Designing a nanobody against GrpE

The binder covers a surface of protein GrpE, from Eubacteriales, where helices lie beside strands and loops, mixing hydrophobic and charged side chains. All structures and binding changes here are computed, and none has been measured in the laboratory.

Target sequence: MENNTPVDKNKEISQETFEPALEKKAEEGTKTEEITEKGETTEMVNIEELKRQYDEQLKRSDEYYQRLIRMQADFENYRRRVGKEKEELLKFAAEDLIVKLLPVLDNFERALVAPNEDNQNTSKFKEGIEMIYRQFIDVLVKEGLSIIPTVGQQFDPVNHEVILQEEIEGQPDNNIIEELRRGYFFKGKVIRPAWVKVARSGKS

Starting nanobody: QVQLVESGGGLVQAGGSLRLSCAASGFTSRNDAMAWYRQAPGKEREWVAAIDTKSNNTKYADSVKGRFTISRDNAKNTVYLQMNSLKPEDTAVYYCYVQLFLNYWGQGTQVTVSA

Structure prediction before any mutation:
């Protein structure tokens, strides 16, 4: 028992049917207005009524246009905000990844600095690895990686961390005499300070 | 491949002068620091002078300040160490050094200053 047409009270309002909605209501309605009055009077009334309806539609059209403009502005503002947030996220993700790669760079450096064993196969292999390392470094440099200078620099607590001090005559106080671990900048920011040994003047 | 080749060493009497050269190849010299080190027999290697190629700032060990001058010819990618008023204590093997993503050393050049 499904008279769920319901509606039909005919109504058809609580009717769920999609077909009633497609029922072509296009035909109804417009003809009754013309008949109720005399032709002349009917014409005058129809003209004034049409003008009023036209003006109302112009007003609605302008209101929709203003809403559309506002929606367009809101969408452009949203796109701009999302674009900025995306750029910040990409910058942060790259920095975190670069920091995690620093131990890998340290291991490359250690392997490439080790003495050769007077074996041509070992030397050729090491040269090949150095070429790969240089390609890797080129990629990281394009992303904004650079080394923190140590040799010939005065100690700077922003860039360097003192691990060892050594009393040495003939050296300026706090001169960096040896780099113990490479430090790095990323896009001008220190992501890891250099570990250094500094000279002390030998006084107090 | 990065390569550093020193030249200009030799035997000189005390009070004399020498000019060391370090020809560099295999890298661009825009963001590097180049330096001279020396190692006397039986002693540890010590820093002598450095030049920052970006700012052209120079620094010297106190023992050579006023006597040695480090300079650079960017067109030739060469760093020089002008050594004046040489003393017997300056006798050492002098090494060129550059700090890049790897540290590179030259083979060294001998400087001997006789009394």
């Amino acid at each position: 028992m499904e008279n769920n047409t319901p509606v039909d009270k005919n109504k058809e309002i609580s009717q769920e049917t999609f077909e009633p909605a497609l029922e072509k209501k296009a035909e109804e309605g417009t003809k009754t207005e013309e008949i109720t009055e005399k032709g002349e009077t009917t014409e005058m009334v129809n003209i004034e009524e049409l003008k009023r309806q036209y003006d109302e539609q112009l007003k609605r059209s302008d209101e929709y246009y203003q809403r559309l403009i506002r929606m367009q502005a809101d969408f452009e503002n949203y796109r701009r905000r999302v674009g900025k947030e995306k750029e910040e996220l990409l910058k942060f993700a790259a920095e975190d990844l670069i920091v995690k790669l620093l131990p890998v760079l340290d291991n490359f450096e250690r392997a490439l600095v080790a003495p050769n064993e007077d074996n041509q196969n070992t030397s050729k292999f090491k040269e090949g690895i150095e070429m790969i390392y240089r390609q890797f470094i080129d990629v990281l440099v394009k992303e904004g990686l650079s080394i923190i200078p140590t040799v010939g620099q005065q100690f700077d607590p922003v860039n360097h961390e003192v691990i060892l001090q050594e009393e040495i005559e003939g050296q300026p106080d706090n001169n960096i005499i040896e780099e113990l671990r490479r430090g790095y900048f990323f896009k001008g920011k220190v992501i890891r300070p250099a570990w250094v040994k500094v000279a002390r003047s030998g006084k107090s | 491949q990065v390569q550093l080749v020193e030249s200009g060493g030799g035997l000189v009497q005390a009070g004399g002068s020498l000019r060391l050269s370090c020809a560099a190849s295999g890298f661009t010299s825009r963001n590097d620091a180049m330096a001279w080190y020396r190692q006397a027999p039986g002693k540890e290697r010590e820093w002598v002078a450095a030049i920052d190629t970006k700012s052209n700032n120079t620094k010297y060990a106190d023992s050579v300040k006023g006597r040695f001058t480090i300079s650079r010819d960017n067109a030739k990618n060469t760093v020089y160490l002008q050594m004046n008023s040489l003393k017997p204590e300056d006798t050492a093997v002098y090494y060129c050094y550059v700090q890049l993503f790897l540290n590179y050393w030259g083979q060294g050049t001998q400087v001997t200053v006789s009394a």

Numbering runs sequentially along each chain and follows no antibody scheme. Every replacement is made in the binder, and each candidate is built on and compared with the running best, initially the starting nanobody.

1. Problem: A33 in CDR1 only grazes target V151. Is it true that A33→L would leave predicted binding unaffected? Solution: No, predicted binding rises, and this becomes the running best. Leucine packs against target P149, T150 and V151, while binder W47 and K59 also gain contacts. The longer hydrophobic side chain probably fills space that alanine leaves empty.

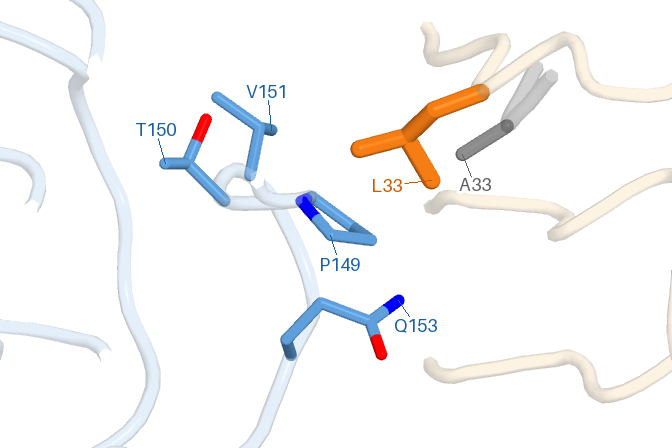
A33→L beside target P149, T150 and V151, with the old side chain gray, the new one orange and target residues blue. Throughout, dashed lines are the polar contacts of just the one model drawn; the text follows the consensus of the predictions, so the two can differ.

2. Problem: In CDR3, L100 makes a backbone hydrogen bond with target R182, and L102 rests on target E109, L112, E130 and Y133. Do L100→D and L102→I disrupt the modelled association? Solution: No, they promote it, and both are carried forward. D100 keeps the backbone bond, I102 touches just L112 and Y133, and binder R30 gains a salt bridge to target D138. Aspartate may suit the nearby target arginines, but neither replacement can be credited alone.

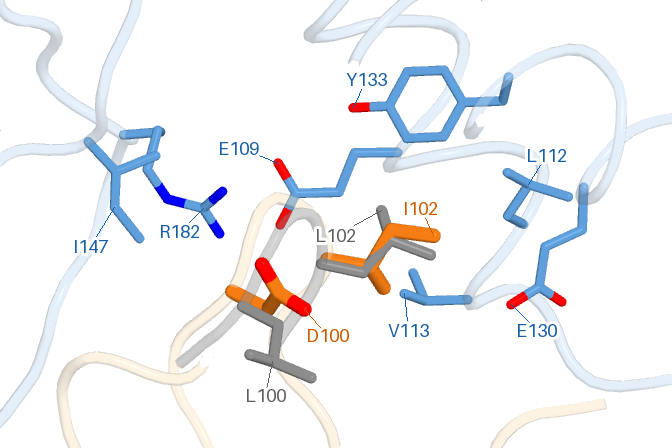
L100→D and L102→I with target L112, Y133 and R182.

3. Problem: L33 covers target P149 to V151, and A50 in CDR2 brushes V151 and G152. Q99 in CDR3 packs against target I147 and P149 and hydrogen-bonds to I148, T150 and E179. Is the predicted effect of L33→V, A50→N and Q99→M on affinity positive, negative or null? Solution: Strongly negative, so the running best stays. The candidate cannot be placed reliably, leaving its contacts unknown. Methionine's inability to reproduce glutamine's hydrogen bonds is one plausible cause.

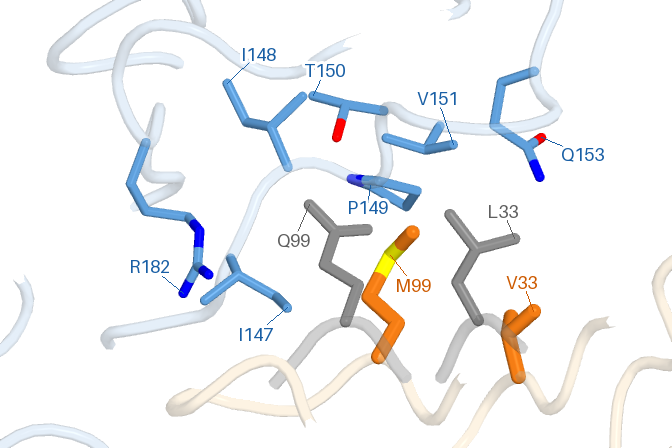
Q99→M and L33→V near target I147 through V151.

4. Problem: Near Q99 and its hydrogen bonds, F101 in CDR3 nestles among target I137, V141, L145, S146, I147 and Y184. Say whether Q99→Y with F101→N raises predicted binding. Solution: It doesn't; it lowers it sharply, and the pair is dropped. No trustworthy binding arrangement emerges. Tyrosine may be too bulky for glutamine's polar niche, and asparagine too small and polar for phenylalanine's pocket.

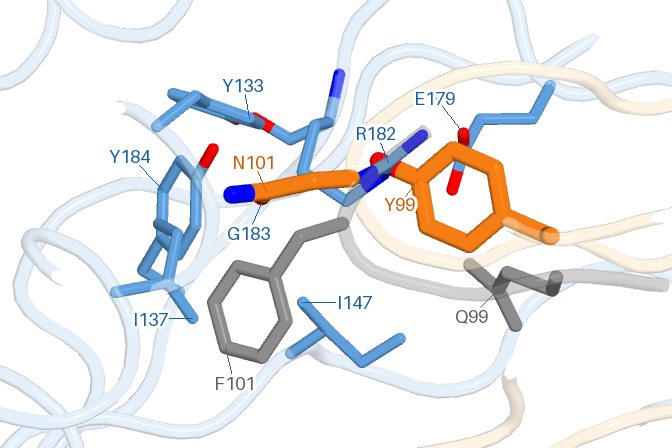
Q99→Y and F101→N laid onto the earlier design's pose, near target I137, I147, E179 and Y184.

5. Problem: F27 in CDR1 has no stable target contact, L33 lies on target P149 to V151, and F101 fills its pocket. Is it true that F27→N, L33→V and F101→Y would leave predicted binding unaffected? Solution: Yes, essentially, and the running best is unchanged. N27 makes a backbone hydrogen bond with target R134, while V33 retains only P149. Y101 shifts toward target R134, I137 and D138, hydrogen-bonding to the last. New polar contacts may offset lost packing.

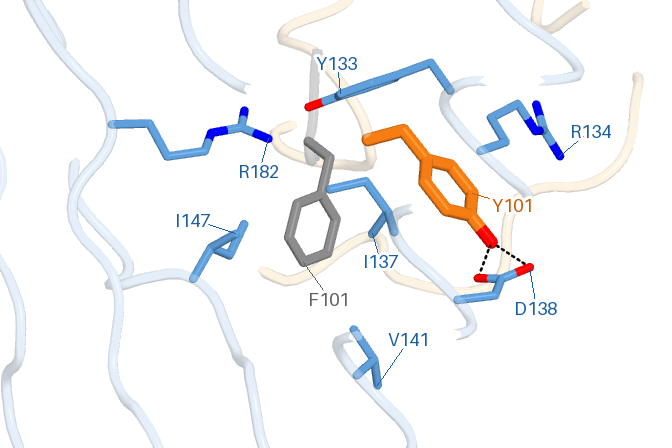
F101→Y with target R134, I137 and D138.

6. Problem: K59 in CDR2 touches target P172 and hydrogen-bonds to N175, Q99 bonds to target I148, T150 and E179, and F101 occupies the pocket. Do K59→S, Q99→L and F101→I disrupt the modelled association? Solution: Yes, severely, and none is kept. S59 bonds to target G152 instead, L99 merely leans on R182, and I101 moves to Y133, R134 and I137. Losing the glutamine network and the pocket packing together probably costs too much.

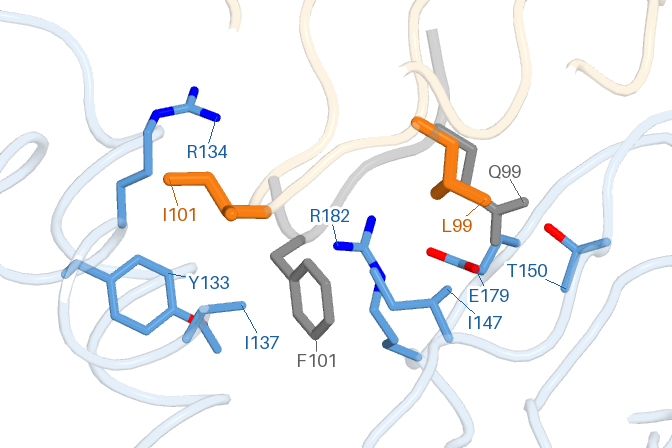
F101→I and Q99→L with target Y133, I137, T150 and R182.

7. Problem: T28 in CDR1 skims target R134, and I102 sits against target L112 and Y133. Is the predicted effect of T28→Q and I102→Y positive, negative or null? Solution: Strongly negative, so both are discarded. Q28 finds no lasting partner. Y102 touches L112 and bonds to its backbone but leaves Y133, and binder Y104 loses its hydrogen bond to target E130. The ring may be too large for this helical site.

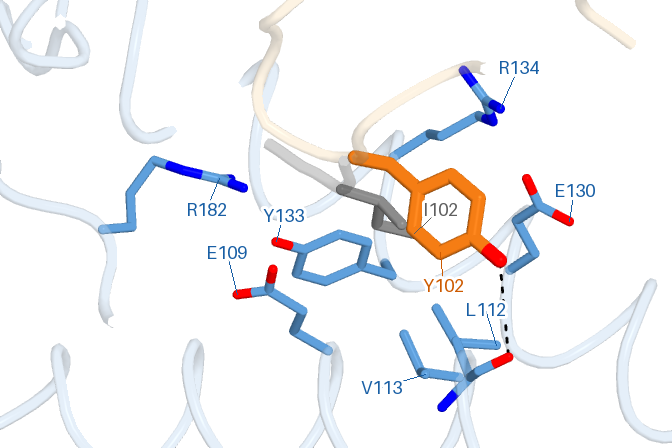
I102→Y beside target L112, E130 and Y133.

8. Problem: L33 packs against target P149 to V151, and I102 against target L112 and Y133. Say whether L33→G with I102→V raises predicted binding. Solution: It doesn't; it lowers it greatly, and the running best stands. Glycine loses steady contact with the loop, valine reaches only Y133, and binder W47 parts from target V151. Trimming both side chains likely leaves gaps in two hydrophobic patches.

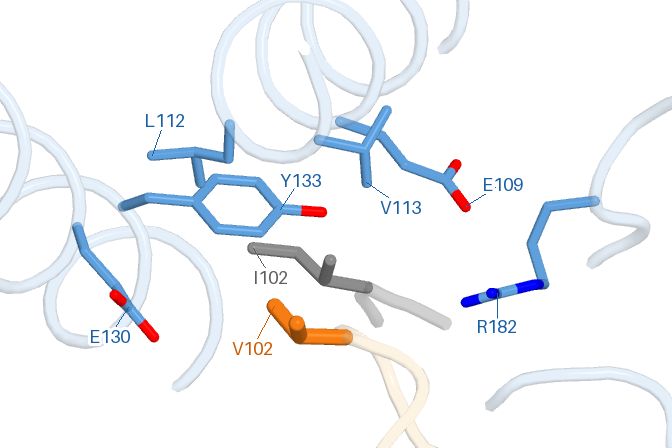
I102→V near target L112 and Y133.

9. Problem: Q99 hydrogen-bonds to target I148, T150 and E179, while I102 touches target L112 and Y133. Is it true that Q99→E and I102→L would leave predicted binding unaffected? Solution: No, predicted binding drops, and neither is retained. L102 regains target E109 and E130. E99 bonds to T150 and V151 but brings a negative charge close to E179. Repulsion is a likely cause, though the return to leucine may contribute.

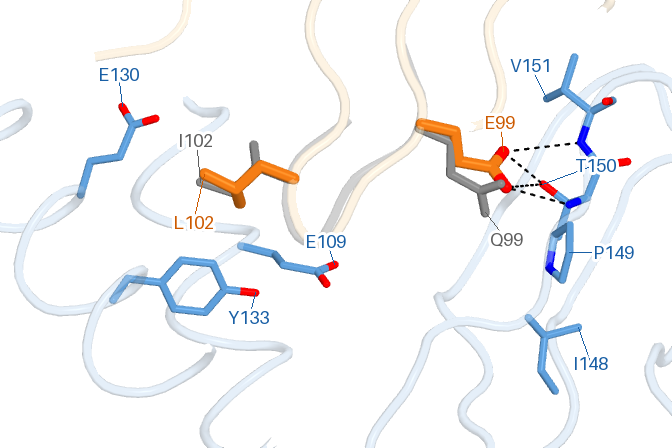
Q99→E and I102→L with target Y133, T150 and V151.

10. Problem: N103 in CDR3 hydrogen-bonds to target E179 and R182. Does N103→Q disrupt the modelled association? Solution: Yes, it weakens it, so asparagine stays. Glutamine holds E179 but loses R182, and binder L33 slips off target P149. The amide chemistry is unchanged, which suggests that the shorter side chain has the reach needed to bridge both partners.

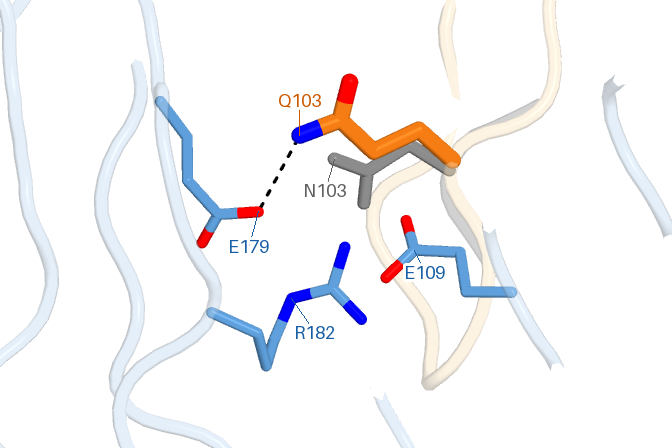
N103→Q with target E179 and R182.

11. Problem: A50 lightly touches target V151 and G152, and F101 lies in the pocket around target I137 and I147. Is the predicted effect of A50→S and F101→H positive, negative or null? Solution: Essentially null, and the running best remains. Serine hydrogen-bonds to the V151 backbone. Histidine settles on target Y133, R134 and I137, keeping the backbone bond to R182. Serine's new bond may compensate for reduced pocket packing, or another ring may simply be tolerated.

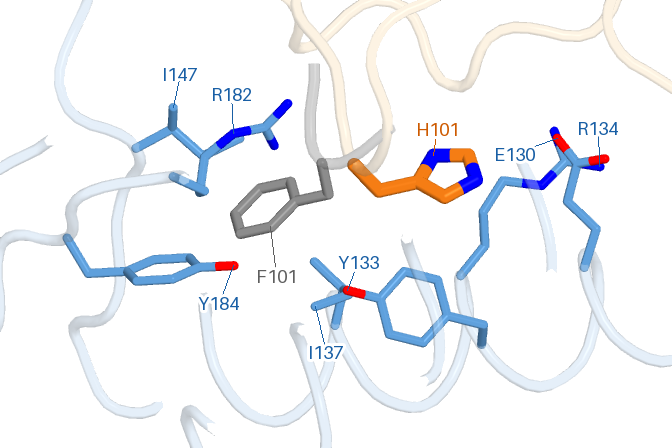
F101→H with target Y133, R134, I137 and R182.

12. Problem: T28 grazes target R134, D52 in CDR2 grazes target Q153, and F101 fills the pocket. Say whether T28→K, D52→Y and F101→W raise predicted binding. Solution: They don't; they lower it, and all are dropped. K28 has no stable partner, Y52 engages target P149 to V151 and Q153, and W101 keeps the pocket contacts. Binder R30, L33 and K59 each lose a contact, perhaps through crowding, but the contacts give no clear explanation.

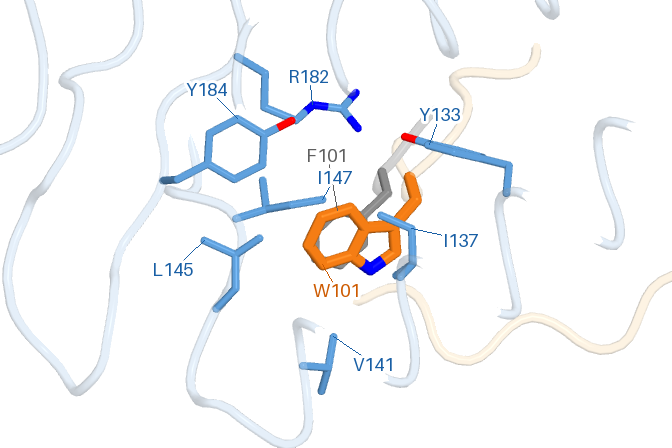
F101→W among target I137, V141, L145, I147 and Y184.

13. Problem: In CDR1, R30 forms a salt bridge with target D138, and D32 has no steady partner. Y104 in CDR3 hydrogen-bonds to target E130. Is it true that R30→Y, D32→V and Y104→L would leave predicted binding unaffected? Solution: No, predicted binding rises, making this the running best. Y30 packs against target I137, D138 and V141 and hydrogen-bonds to D138. V32 covers target I147 and P149, while L104 makes no lasting contact. CDR1 probably helps by burying more hydrophobic surface.

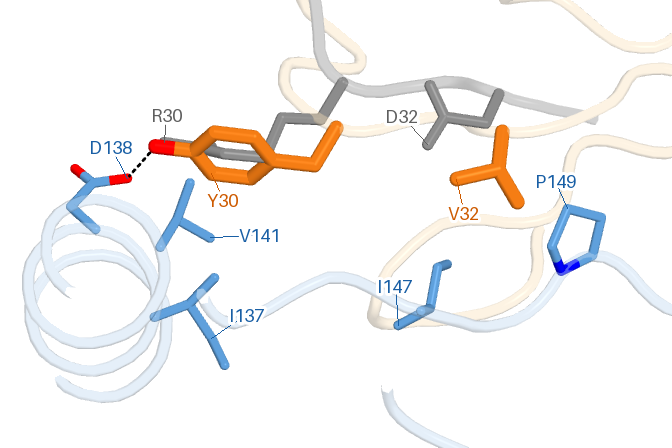
R30→Y and D32→V with target I137, D138, V141, I147 and P149.

14. Problem: D100 contacts target R182 through a backbone hydrogen bond. Does D100→E disrupt the modelled association? Solution: No, it is essentially unaffected, and aspartate stays. Glutamate keeps that bond and reaches target R134 to form a salt bridge. The new pairing may gain little because it must compete with water.

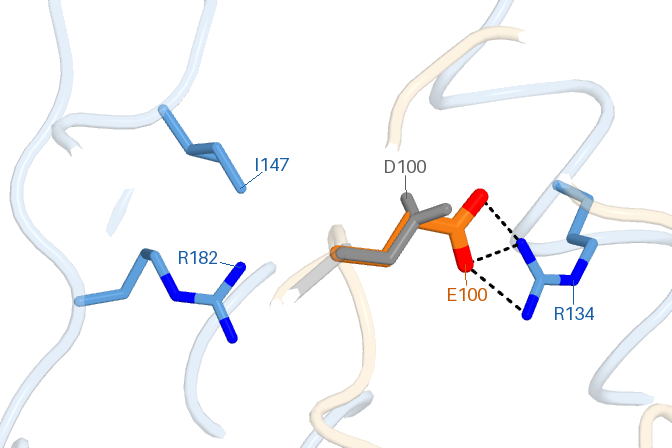
D100→E with target R134 and R182.

15. Problem: A50 brushes target V151 and G152, and N103 bridges target E179 and R182. Is the predicted effect of A50→L and N103→D positive, negative or null? Solution: Strongly negative, so neither is kept. D103 forms a salt bridge with R182 but sits near the like-charged E179. L50 presses on target G152 and Q153, while binder L33 loses T150 and V151 and binder Y37 loses its bond to target I177. Repulsion, crowding or both could be responsible.

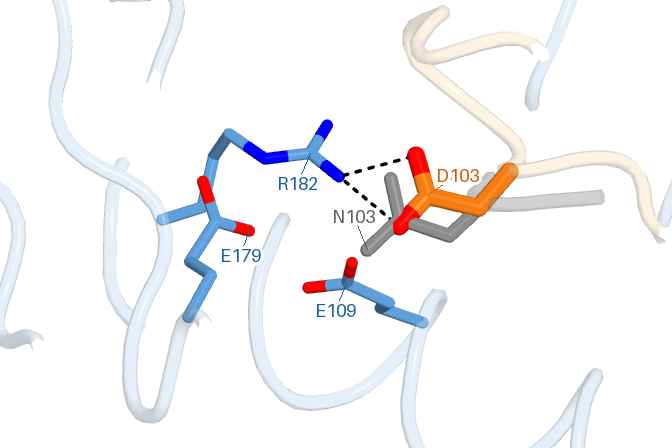
N103→D with target E179 and R182.

16. Problem: D100 has its backbone bond with target R182, and L104 has no steady partner. Say whether D100→E with L104→Y raises predicted binding. Solution: It doesn't; predicted binding is flat, and the running best holds. E100 pairs with target R134, and Y104 hydrogen-bonds to E130 and R134. Since D100→E alone is also neutral, position 104 seems to matter little, pointing to the CDR1 replacements as the source of candidate 13's gain.

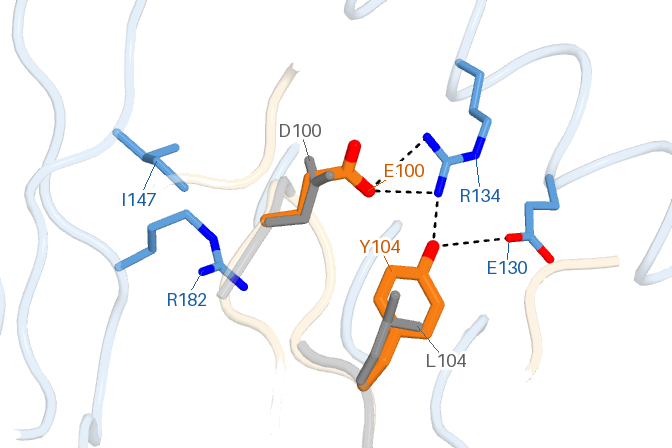
D100→E and L104→Y with target E130, R134 and R182.

17. Problem: T53 in CDR2 makes no lasting contact with the target. Is it true that T53→I would leave predicted binding unaffected? Solution: Yes, essentially, and threonine stays. Isoleucine finds no partner either, so its extra hydrophobic surface presumably has nothing to cover.

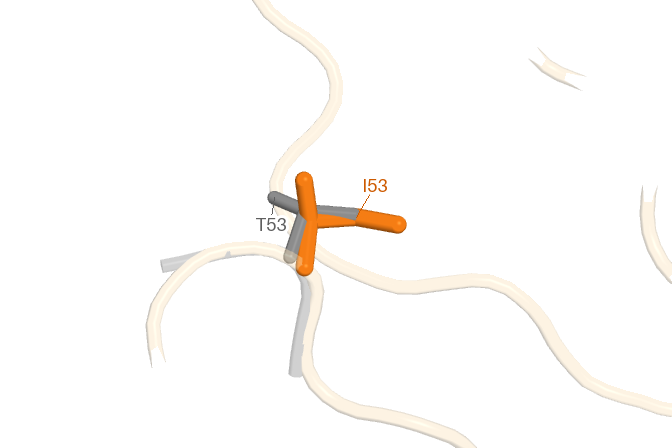
T53→I, with no target residue close enough to be drawn.

The overall best is candidate 13, carrying R30→Y, D32→V, A33→L, L100→D, L102→I and Y104→L. It has a confidently modelled interface and is predicted to bind far better than the starting nanobody.

Final sequence: QVQLVESGGGLVQAGGSLRLSCAASGFTSYNVLMAWYRQAPGKEREWVAAIDTKSNNTKYADSVKGRFTISRDNAKNTVYLQMNSLKPEDTAVYYCYVQDFINLWGQGTQVTVSA

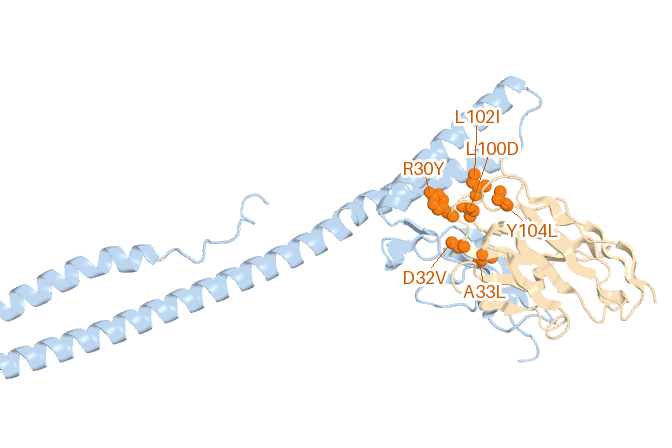
The whole final complex, with the target pale blue, the binder pale orange and side chains that differ from the start as orange spheres.

The predictions favor hydrophobic coverage of the target's helices and its I147 to V151 stretch. In the binder, that means tyrosine at 30 against target I137, D138 and V141, valine at 32 over I147 and P149, and leucine at 33 on P149 to V151. Position 101 suits a ring, with phenylalanine filling the pocket and tyrosine or histidine tolerated alongside other replacements. Position 102 suits a medium-sized aliphatic residue such as isoleucine, touching target L112 and Y133. Binder Y37, W47, K59, D62 and Y97 support these contacts along the target's loops.

The predictions also favor neutral amides beside target E179: glutamine at binder position 99 and asparagine at 103. Every candidate that changes either fares worse, although only N103→Q is tested alone. Binder position 100 accepts either acid, and extra polar contacts from 100 or 104 bring no clear gain. The likely things to avoid are negative charge near target E179, glycine at binder position 33, and bulk at 50 or 102.